The starting design is a nanobody that lies against a largely helical surface of a MarR family transcriptional regulator from Clostridium.

Target: MNLQEGPSSPNNELHQKQADEIIGVFRNIRKELSCKFEKIAKDCGFTAPQLNVIFHLYMMPSITLNELSDQIGLTKSTVSGIVDRLAKQGVVTREIPKENRRIVRLSISAEFRKNNDICKMKKEFISNLILNSIKNTDPEEVEKIIYGLKQFSILLNNN

Starting nanobody: QVQLQESGGGLVQPGGSLRLSCAASGGTLSGDDMSWVRQAPGEGREWVSSIDGGNGRTFYADSVKGRFTIARDNVKNTLYLLMDSLKSDDTAVYYCAKMEPDWLGPGPIHWGQGTQVTVSS

Predicted complex (target, then binder):
């Protein structure tokens, strides 16, 4: 892909049209995935934002609210509201270090972690979603999809 | 199946430096979110630092900010934690963790075996 700038370049106009099309494709994919994710979150008894917080806390034990807000890219007040609800549900524990009472550290509760394998459930959902989406599609068409996704991923990582 | 192996731990005096490595085999680190997590004796695990798999943005716990640096080398398929100005409170087993991103956010987490860091005079 040629990224040279120039008002009279035919490749600039073509590349802009292609970029617009790629943006539209990803917008539609995100919309479909968001809809399906909300359905699985509801089946687990959580909102989609709640599940996202839960997944992040699995990887980041003993993280502060400010640190978590930075990781997720949501406002501190939004994340605080989510954490409050998860704490009331017994999913998240809060710890206040005796040495610094101004810091609150967040973790997935031991009880929830013991009784729930949410990461396994999510992995199975994603796998089944993809399998069901392609099960009646020609393998050659699936290979075109794989090729396109791989090539775009490489392009983004090189820039 | 991805396997993670940490190395580079050891005994160091306060104020010293160490570089931890986390080598991946059976898969690539490129595109995955990575974290360093530590566990001091008798304590729970504590998040230390993360690097975003997509954009490479780095994050640090307040307790290590300004002293530790996380870096990823995609050619060597290795995650690093450069630790400067070490304190006795940094004594812990350090684990690397890899989360495969999926279309809906965080995915399964793979953990290494850990490497011991001891800071004492």
């Amino acid at each position: 892909m040629n990224l040279q700038e120039g008002p009279s370049s035919p490749n600039n106009e073509l590349h802009q049209k292609q970029a617009d099309e790629i943006i539209g494709v990803f917008r539609n994919i995100r919309k479909e995935l968001s809809c399906k994710f909300e359905k699985i979150a509801k089946d687990c008894g959580f909102t989609a934002p709640q599940l996202n917080v839960i997944f992040h806390l699995y990887m980041m034990p003993s993280i502060t609210l400010n640190e978590l807000s930075d990781q997720i890219g949501l406002t501190k007040s939004t994340v605080s509201g989510i954490v409050d609800r998860l704490a009331k549900q017994g999913v998240v524990t809060r710890e206040i270090p005796k040495e610094n009472r101004r810091i609150v550290r967040l973790s997935i509760s031991a009880e929830f972690r013991k009784n729930n394998d949410i990461c396994k459930m999510k992995k199975e959902f994603i796998s089944n979603l993809i399998l069901n989406s392609i099960k009646n599609t020609d393998p050659e068409e699936v290979e075109k999809i794989i090729y396109g996704l791989k090539q775009f991923s490489i392009l983004l990582n090189n820039n | 199946q991805v396997q993670l192996q940490e190395s580079g731990g050891g005994l160091v005096q306060p104020g010293g430096s160490l570089r931890l490595s986390c080598a991946a085999s059976g898969g690539t680190l490129s595109g995955d979110d990575m974290s360093w997590v530590r566990q001091a004796p008798g304590e729970g695990r504590e998040w230390v630092s993360s690097i975003d798999g997509g954009n490479g943005r780095t994050f640090y716990a307040d307790s290590v900010k300004g002293r530790f640096t996380i870096a990823r080398d995609n050619v060597k398929n290795t995650l690093y934690l450069l630790m400067d100005s070490l304190k006795s409170d940094d004594t812990a087993v350090y684990y690397c963790a890899k989360m495969e991103p999926d279309w809906l956010g965080p995915g399964p987490i793979h953990w290494g075996q850990g490497t011991q860091v001891t800071v004492s005079s």

Numbering is sequential along each chain, not an antibody scheme. The nanobody's framework residues Val37, Arg45 and Trp47 gather around target loop residue Pro61, while CDR3 reaches target Leu33, Met59, Lys122 and Ile126. Every swap is made in the nanobody. All structures and binding effects here are computed predictions, not experimental measurements.

Q: Met99 rests on target Met59, while Asp102 salt-bridges target Lys122 and touches Ile126. What follows from methionine 99 to leucine with aspartate 102 to asparagine?

A: The modelled interaction gets weaker, and no reliable pose emerges. Losing the charge pair may contribute, as may leucine's branched shape.

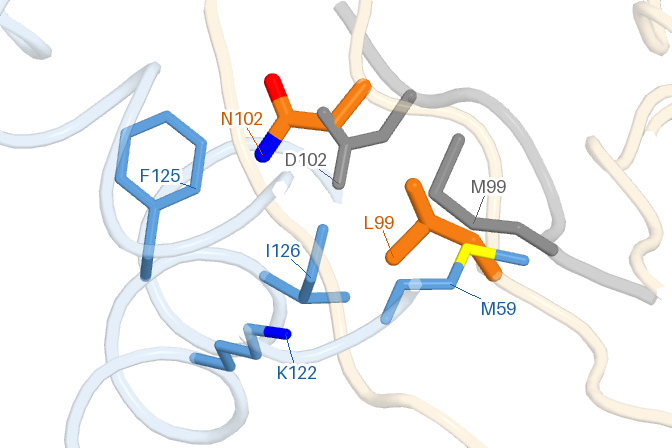
The swaps at 99 and 102 near target Met59 and Lys122, with old side chains gray, new ones orange and target residues blue. These views use one predicted model apiece and draw its polar contacts as dashes; some don't hold up in repeat predictions, and the text doesn't count them.

Q: Ser35 sits against target Met59, and Gly105 grazes target Lys122. What about serine 35 to phenylalanine with glycine 105 to leucine?

A: This is predicted to be severely damaging. The binder's placement becomes uncertain, perhaps because the added bulk crowds one site or both.

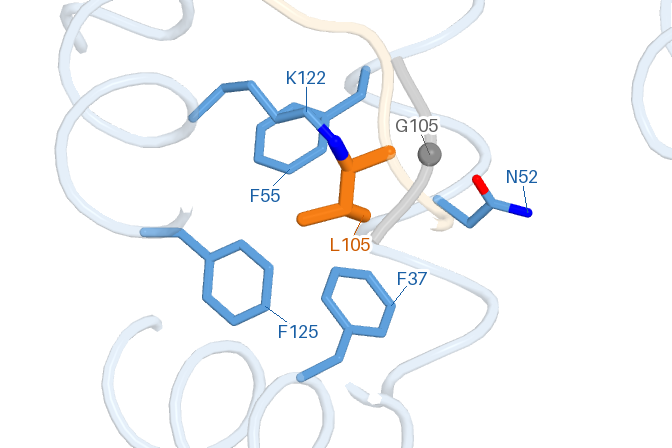
Glycine 105 to leucine near target Phe37, Phe55 and Lys122.

Q: Met34 brushes target Met59, which Met99 contacts more fully. How does methionine 34 to isoleucine with methionine 99 to glutamate fare?

A: The modelled interaction weakens, leaving no dependable pose. A charge beside the target's nonpolar methionine is a plausible cost.

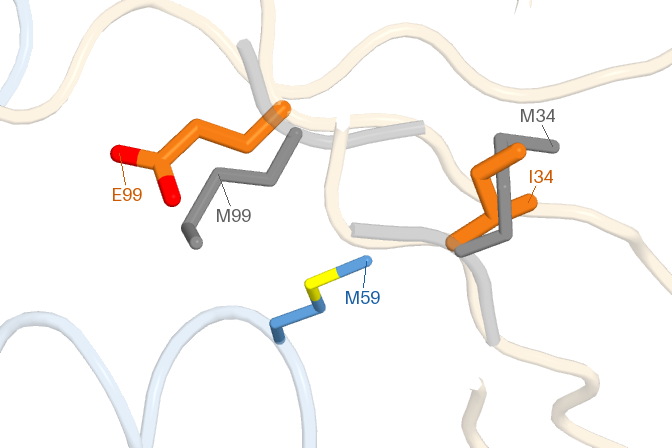
The swaps at 34 and 99, laid onto the earlier pose beside target Met59.

Q: Arg57 and Gly105 skim target Asp70 and Lys122 respectively. Pro106 contacts target Phe55 and His56, and its backbone hydrogen-bonds to Lys122. What of arginine 57 to phenylalanine, glycine 105 to aspartate and proline 106 to glycine?

A: They are predicted to be tolerated, without gain, so the start remains the running best. Residues 105 and 106 now graze target Asp117 in a different pose, which says little about their roles in the original one.

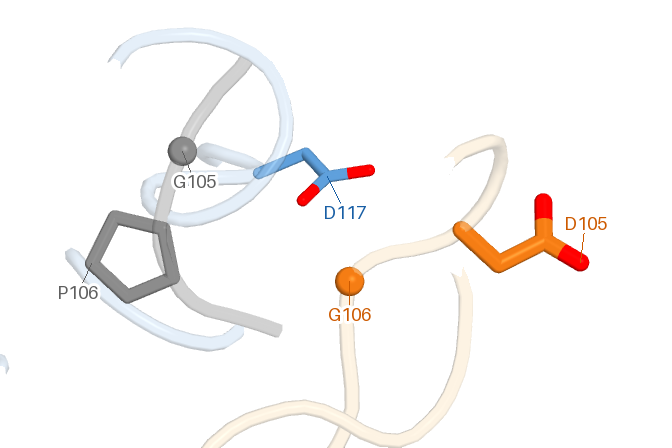
The swaps at 105 and 106 near target Asp117, with the old binder laid onto the new pose.

Q: Phe59 lies on target Asp70 and Gln71, and Trp103 on target Ile29 and Leu33. What do phenylalanine 59 to tyrosine and tryptophan 103 to leucine do?

A: The modelled interaction gets stronger, making this the running best. Tyr59 keeps only target Gln71, while Leu103 meets target Ile130. A smaller aliphatic side chain may suit that hydrophobic patch, though neither swap is tested alone.

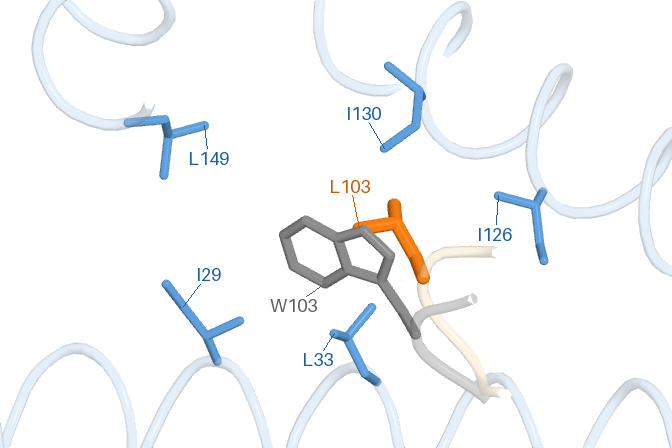
Tryptophan 103 to leucine among target Ile29, Leu33 and Ile130.

Q: Tyr59 touches target Gln71, and Ile109 touches target Tyr58 and Met59. What comes of tyrosine 59 to phenylalanine with isoleucine 109 to valine?

A: The pair is predicted to be advantageous and is carried forward. Phe59 regains target Asp70, and Val109 keeps only target Met59. Either the restored ring contact or the trimmer side chain could be responsible.

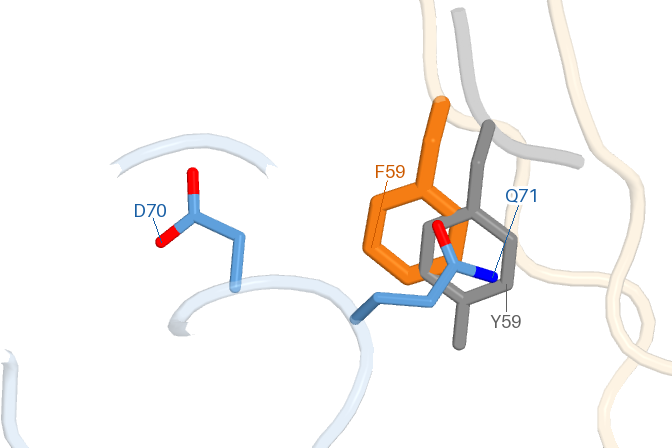
Tyrosine 59 to phenylalanine beside target Asp70 and Gln71.

Q: Gly31 has no lasting contact, Pro106 engages target Phe55 and Lys122, and Pro108 brushes target Cys119. What about glycine 31 to asparagine, proline 106 to isoleucine and proline 108 to aspartate?

A: The modelled interaction gets much weaker, with no trustworthy pose. Removing both prolines may loosen the shape of CDR3.

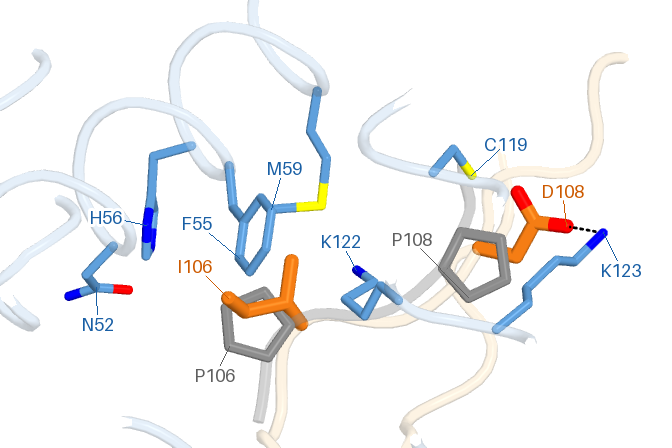
The swaps at 106 and 108 near target Phe55, Cys119 and Lys122.

Q: Gly107 lightly touches target Phe55, Cys119 and Lys122, and Val109 rests on target Met59. How does glycine 107 to leucine with valine 109 to tyrosine fare?

A: Heavy damage is predicted, and the binder cannot be placed reliably. There may be too little room for one or both larger side chains.

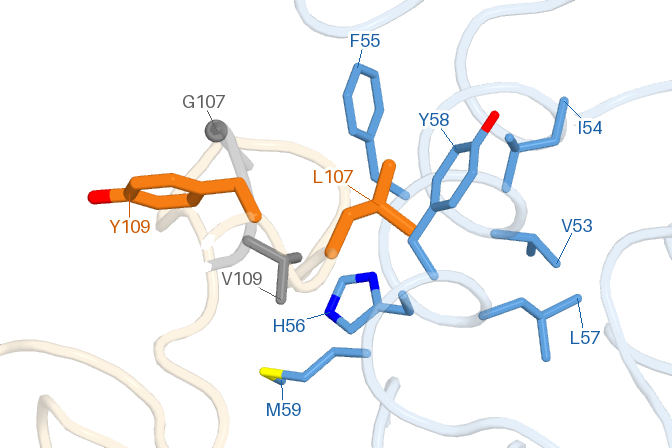
The swaps at 107 and 109, laid onto the earlier pose near target Phe55, Tyr58 and Met59.

Q: Leu103 contacts target Leu33, Ile126 and Ile130. Leu104 contacts target Leu33, Phe125 and Ile126, with a backbone hydrogen bond to Lys122, which the binder's Gly107 grazes. What follows from leucine 103 to valine, leucine 104 to proline and glycine 107 to proline?

A: The modelled interaction weakens sharply, and no clear pose remains. The prolines could distort the backbone, and shorter side chains could sacrifice hydrophobic packing.

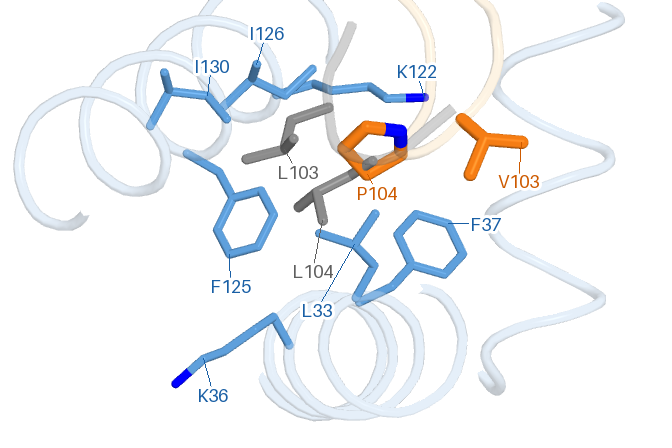
The swaps at 103 and 104 among target Leu33, Phe125 and Ile126.

Q: Met34 skims target Met59, and Pro101 has no consistent partner. What do methionine 34 to threonine and proline 101 to alanine do?

A: The modelled interaction is essentially unchanged, and neither swap is kept. Both positions stay peripheral, which probably explains the tolerance, although Met99 picks up target His56.

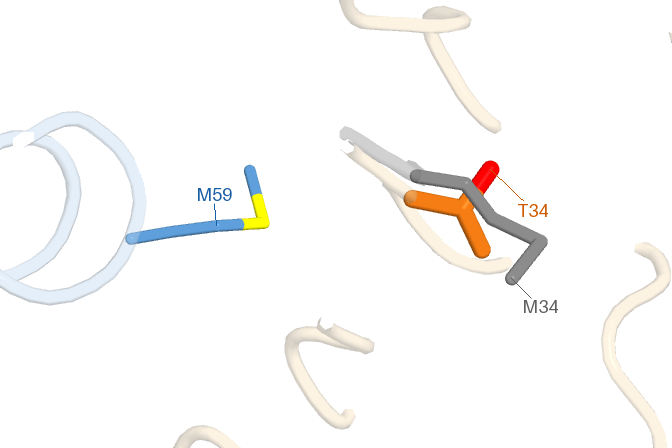
Methionine 34 to threonine beside target Met59.

Q: Phe59 covers target Asp70 and Gln71, and Leu104 sits among target Leu33, Phe125 and Ile126. What of phenylalanine 59 to asparagine with leucine 104 to methionine?

A: This variant is predicted to be damaging. Met104 keeps leucine's contacts and adds target Lys36 and Phe37, but Asn59 scarcely reaches target Gln71. Losing the aromatic ring may outweigh the extra packing.

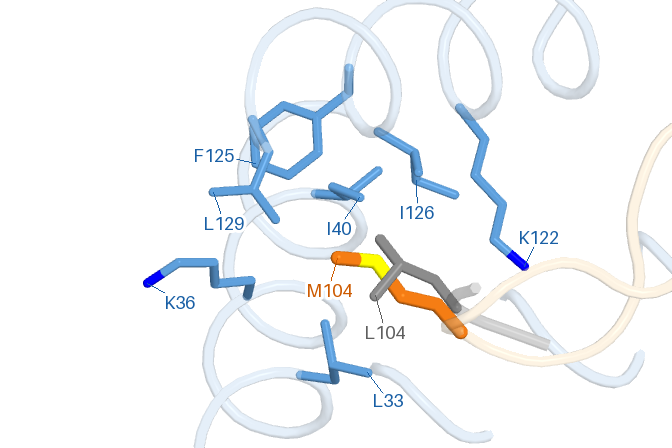
Leucine 104 to methionine among target Leu33, Lys36 and Phe125.

Q: Ser30 has no stable contact, Ser35 meets target Met59, and Ser50 brushes target Met60 and Gln71. What about serine 30 to arginine, serine 35 to alanine and serine 50 to lysine?

A: The modelled interaction strengthens, and all three enter the running best. Arg30 stays unengaged, Ala35 keeps target Met59, and Lys50 lies against target Met60. Trp47 gains a hydrogen bond to target Glu67 and contact with Gln71. Alanine's methyl group and lysine's hydrocarbon stem may suit the two methionines better than serine does.

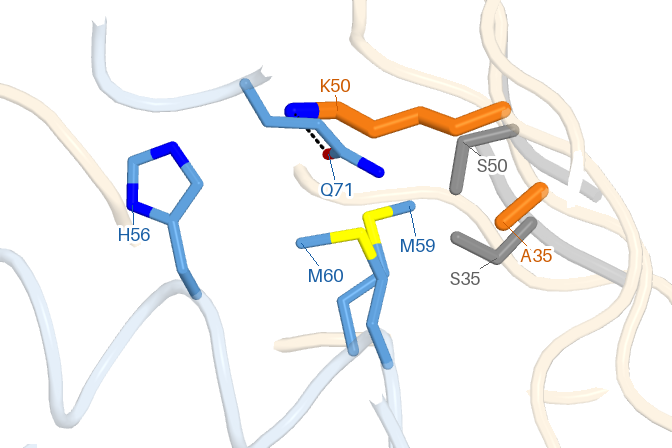
The swaps at 35 and 50 near target Met59, Met60 and Gln71.

Q: Arg57 grazes target Asp70, Phe59 lies on target Asp70 and Gln71, and Gly107 skims target Phe55 and Cys119. How do arginine 57 to leucine, phenylalanine 59 to leucine and glycine 107 to arginine fare?

A: They are predicted to be very damaging, and give no credible pose. Every variant replacing Gly107 has fared this way, suggesting a tight space or a turn that needs glycine, though each carries other swaps.

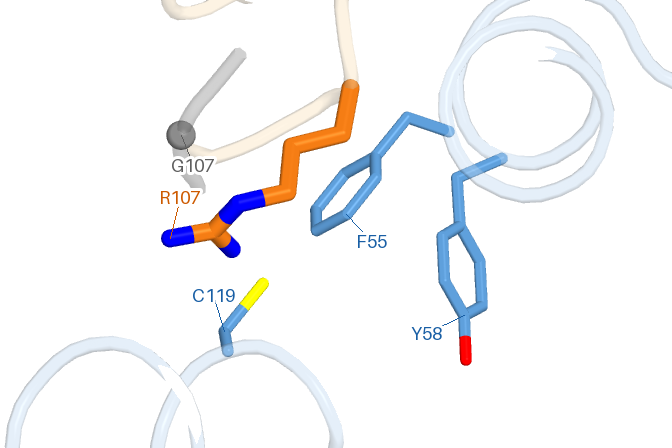
Glycine 107 to arginine, laid onto the earlier pose near target Phe55, Tyr58 and Cys119.

Q: Lys50 rests on target Met60, and Leu103 on target Leu33, Ile126 and Ile130. What comes of lysine 50 to asparagine with leucine 103 to tyrosine?

A: A weaker modelled interaction results. Asn50 hydrogen-bonds to target Gln71 but gives up Met60, Tyr103 misses target Ile130, and Trp47 loses its hydrogen bond to target Glu67. The gains apparently fall short of these losses.

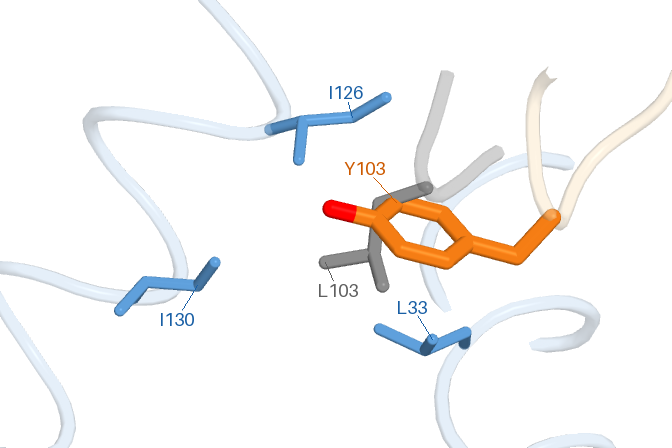
Leucine 103 to tyrosine among target Leu33, Ile126 and Ile130.

Q: Asp102 pairs with target Lys122, Leu103 spans target Leu33, Ile126 and Ile130, and Pro108 brushes target Cys119. What of aspartate 102 to glutamate, leucine 103 to isoleucine and proline 108 to serine?

A: The combination is predicted to be damaging. Glu102 loses the salt bridge, Ile103 keeps only target Leu33, and Ser108 still grazes target Cys119. Length and branching seem to matter even when charge or hydrophobicity is conserved.

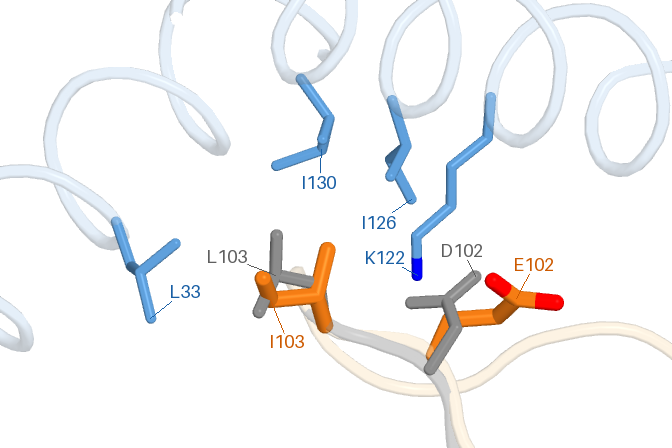
The swaps at 102 and 103 near target Leu33, Lys122 and Ile126.

Q: Ala35 contacts target Met59, and Arg57 skims target Asp70. What do alanine 35 to tyrosine and arginine 57 to asparagine do?

A: The modelled interaction gets weaker. Tyr35 reaches target Met59 and Met60, but Asp33 loses target Met59, and Val37 and Arg45 lose target Pro61, although Trp47 gains packing there. The large ring may nudge the framework out of place.

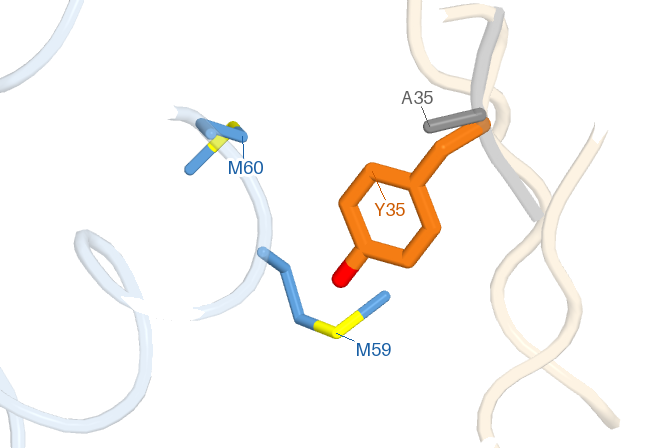
Alanine 35 to tyrosine beside target Met59 and Met60.

The best design overall differs from the start by Arg30, Ala35, Lys50, Leu103 and Val109. Its modelled interaction is much stronger, and its interface is predicted with moderate confidence.

Final nanobody: QVQLQESGGGLVQPGGSLRLSCAASGGTLRGDDMAWVRQAPGEGREWVSKIDGGNGRTFYADSVKGRFTIARDNVKNTLYLLMDSLKSDDTAVYYCAKMEPDLLGPGPVHWGQGTQVTVSS

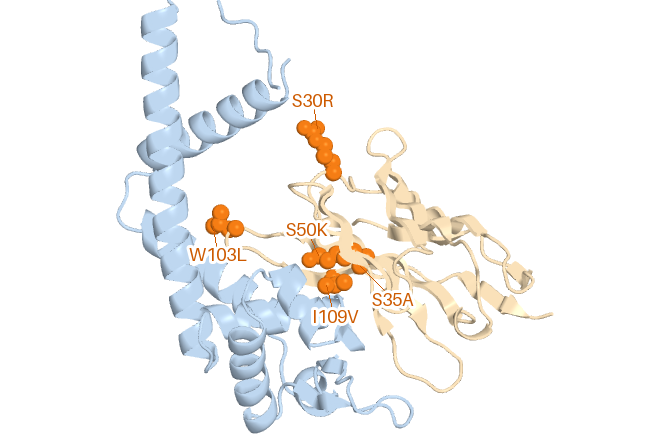
The final complex, with the target pale blue, the binder pale orange and side chains that differ from the start as orange spheres.

Against this target, the predictions favor leucines at 103 and 104 for the hydrophobic patch around target Leu33 and Ile126, with Asp102 pairing with target Lys122. Around target Met59 and Met60 they favor a small Ala35, nonpolar Met99 and Val109, and the long chain of Lys50. Val37, Arg45 and Trp47 hold the target's Pro61 loop, while an aromatic ring at binder position 59 covers target Gln71. Because the swaps come in groups, these preferences are inferences. The changes to avoid appear to be bulk at 35, a negative charge at 99, losing the ring at 59, replacing Asp102 or Gly107, and putting proline at 104.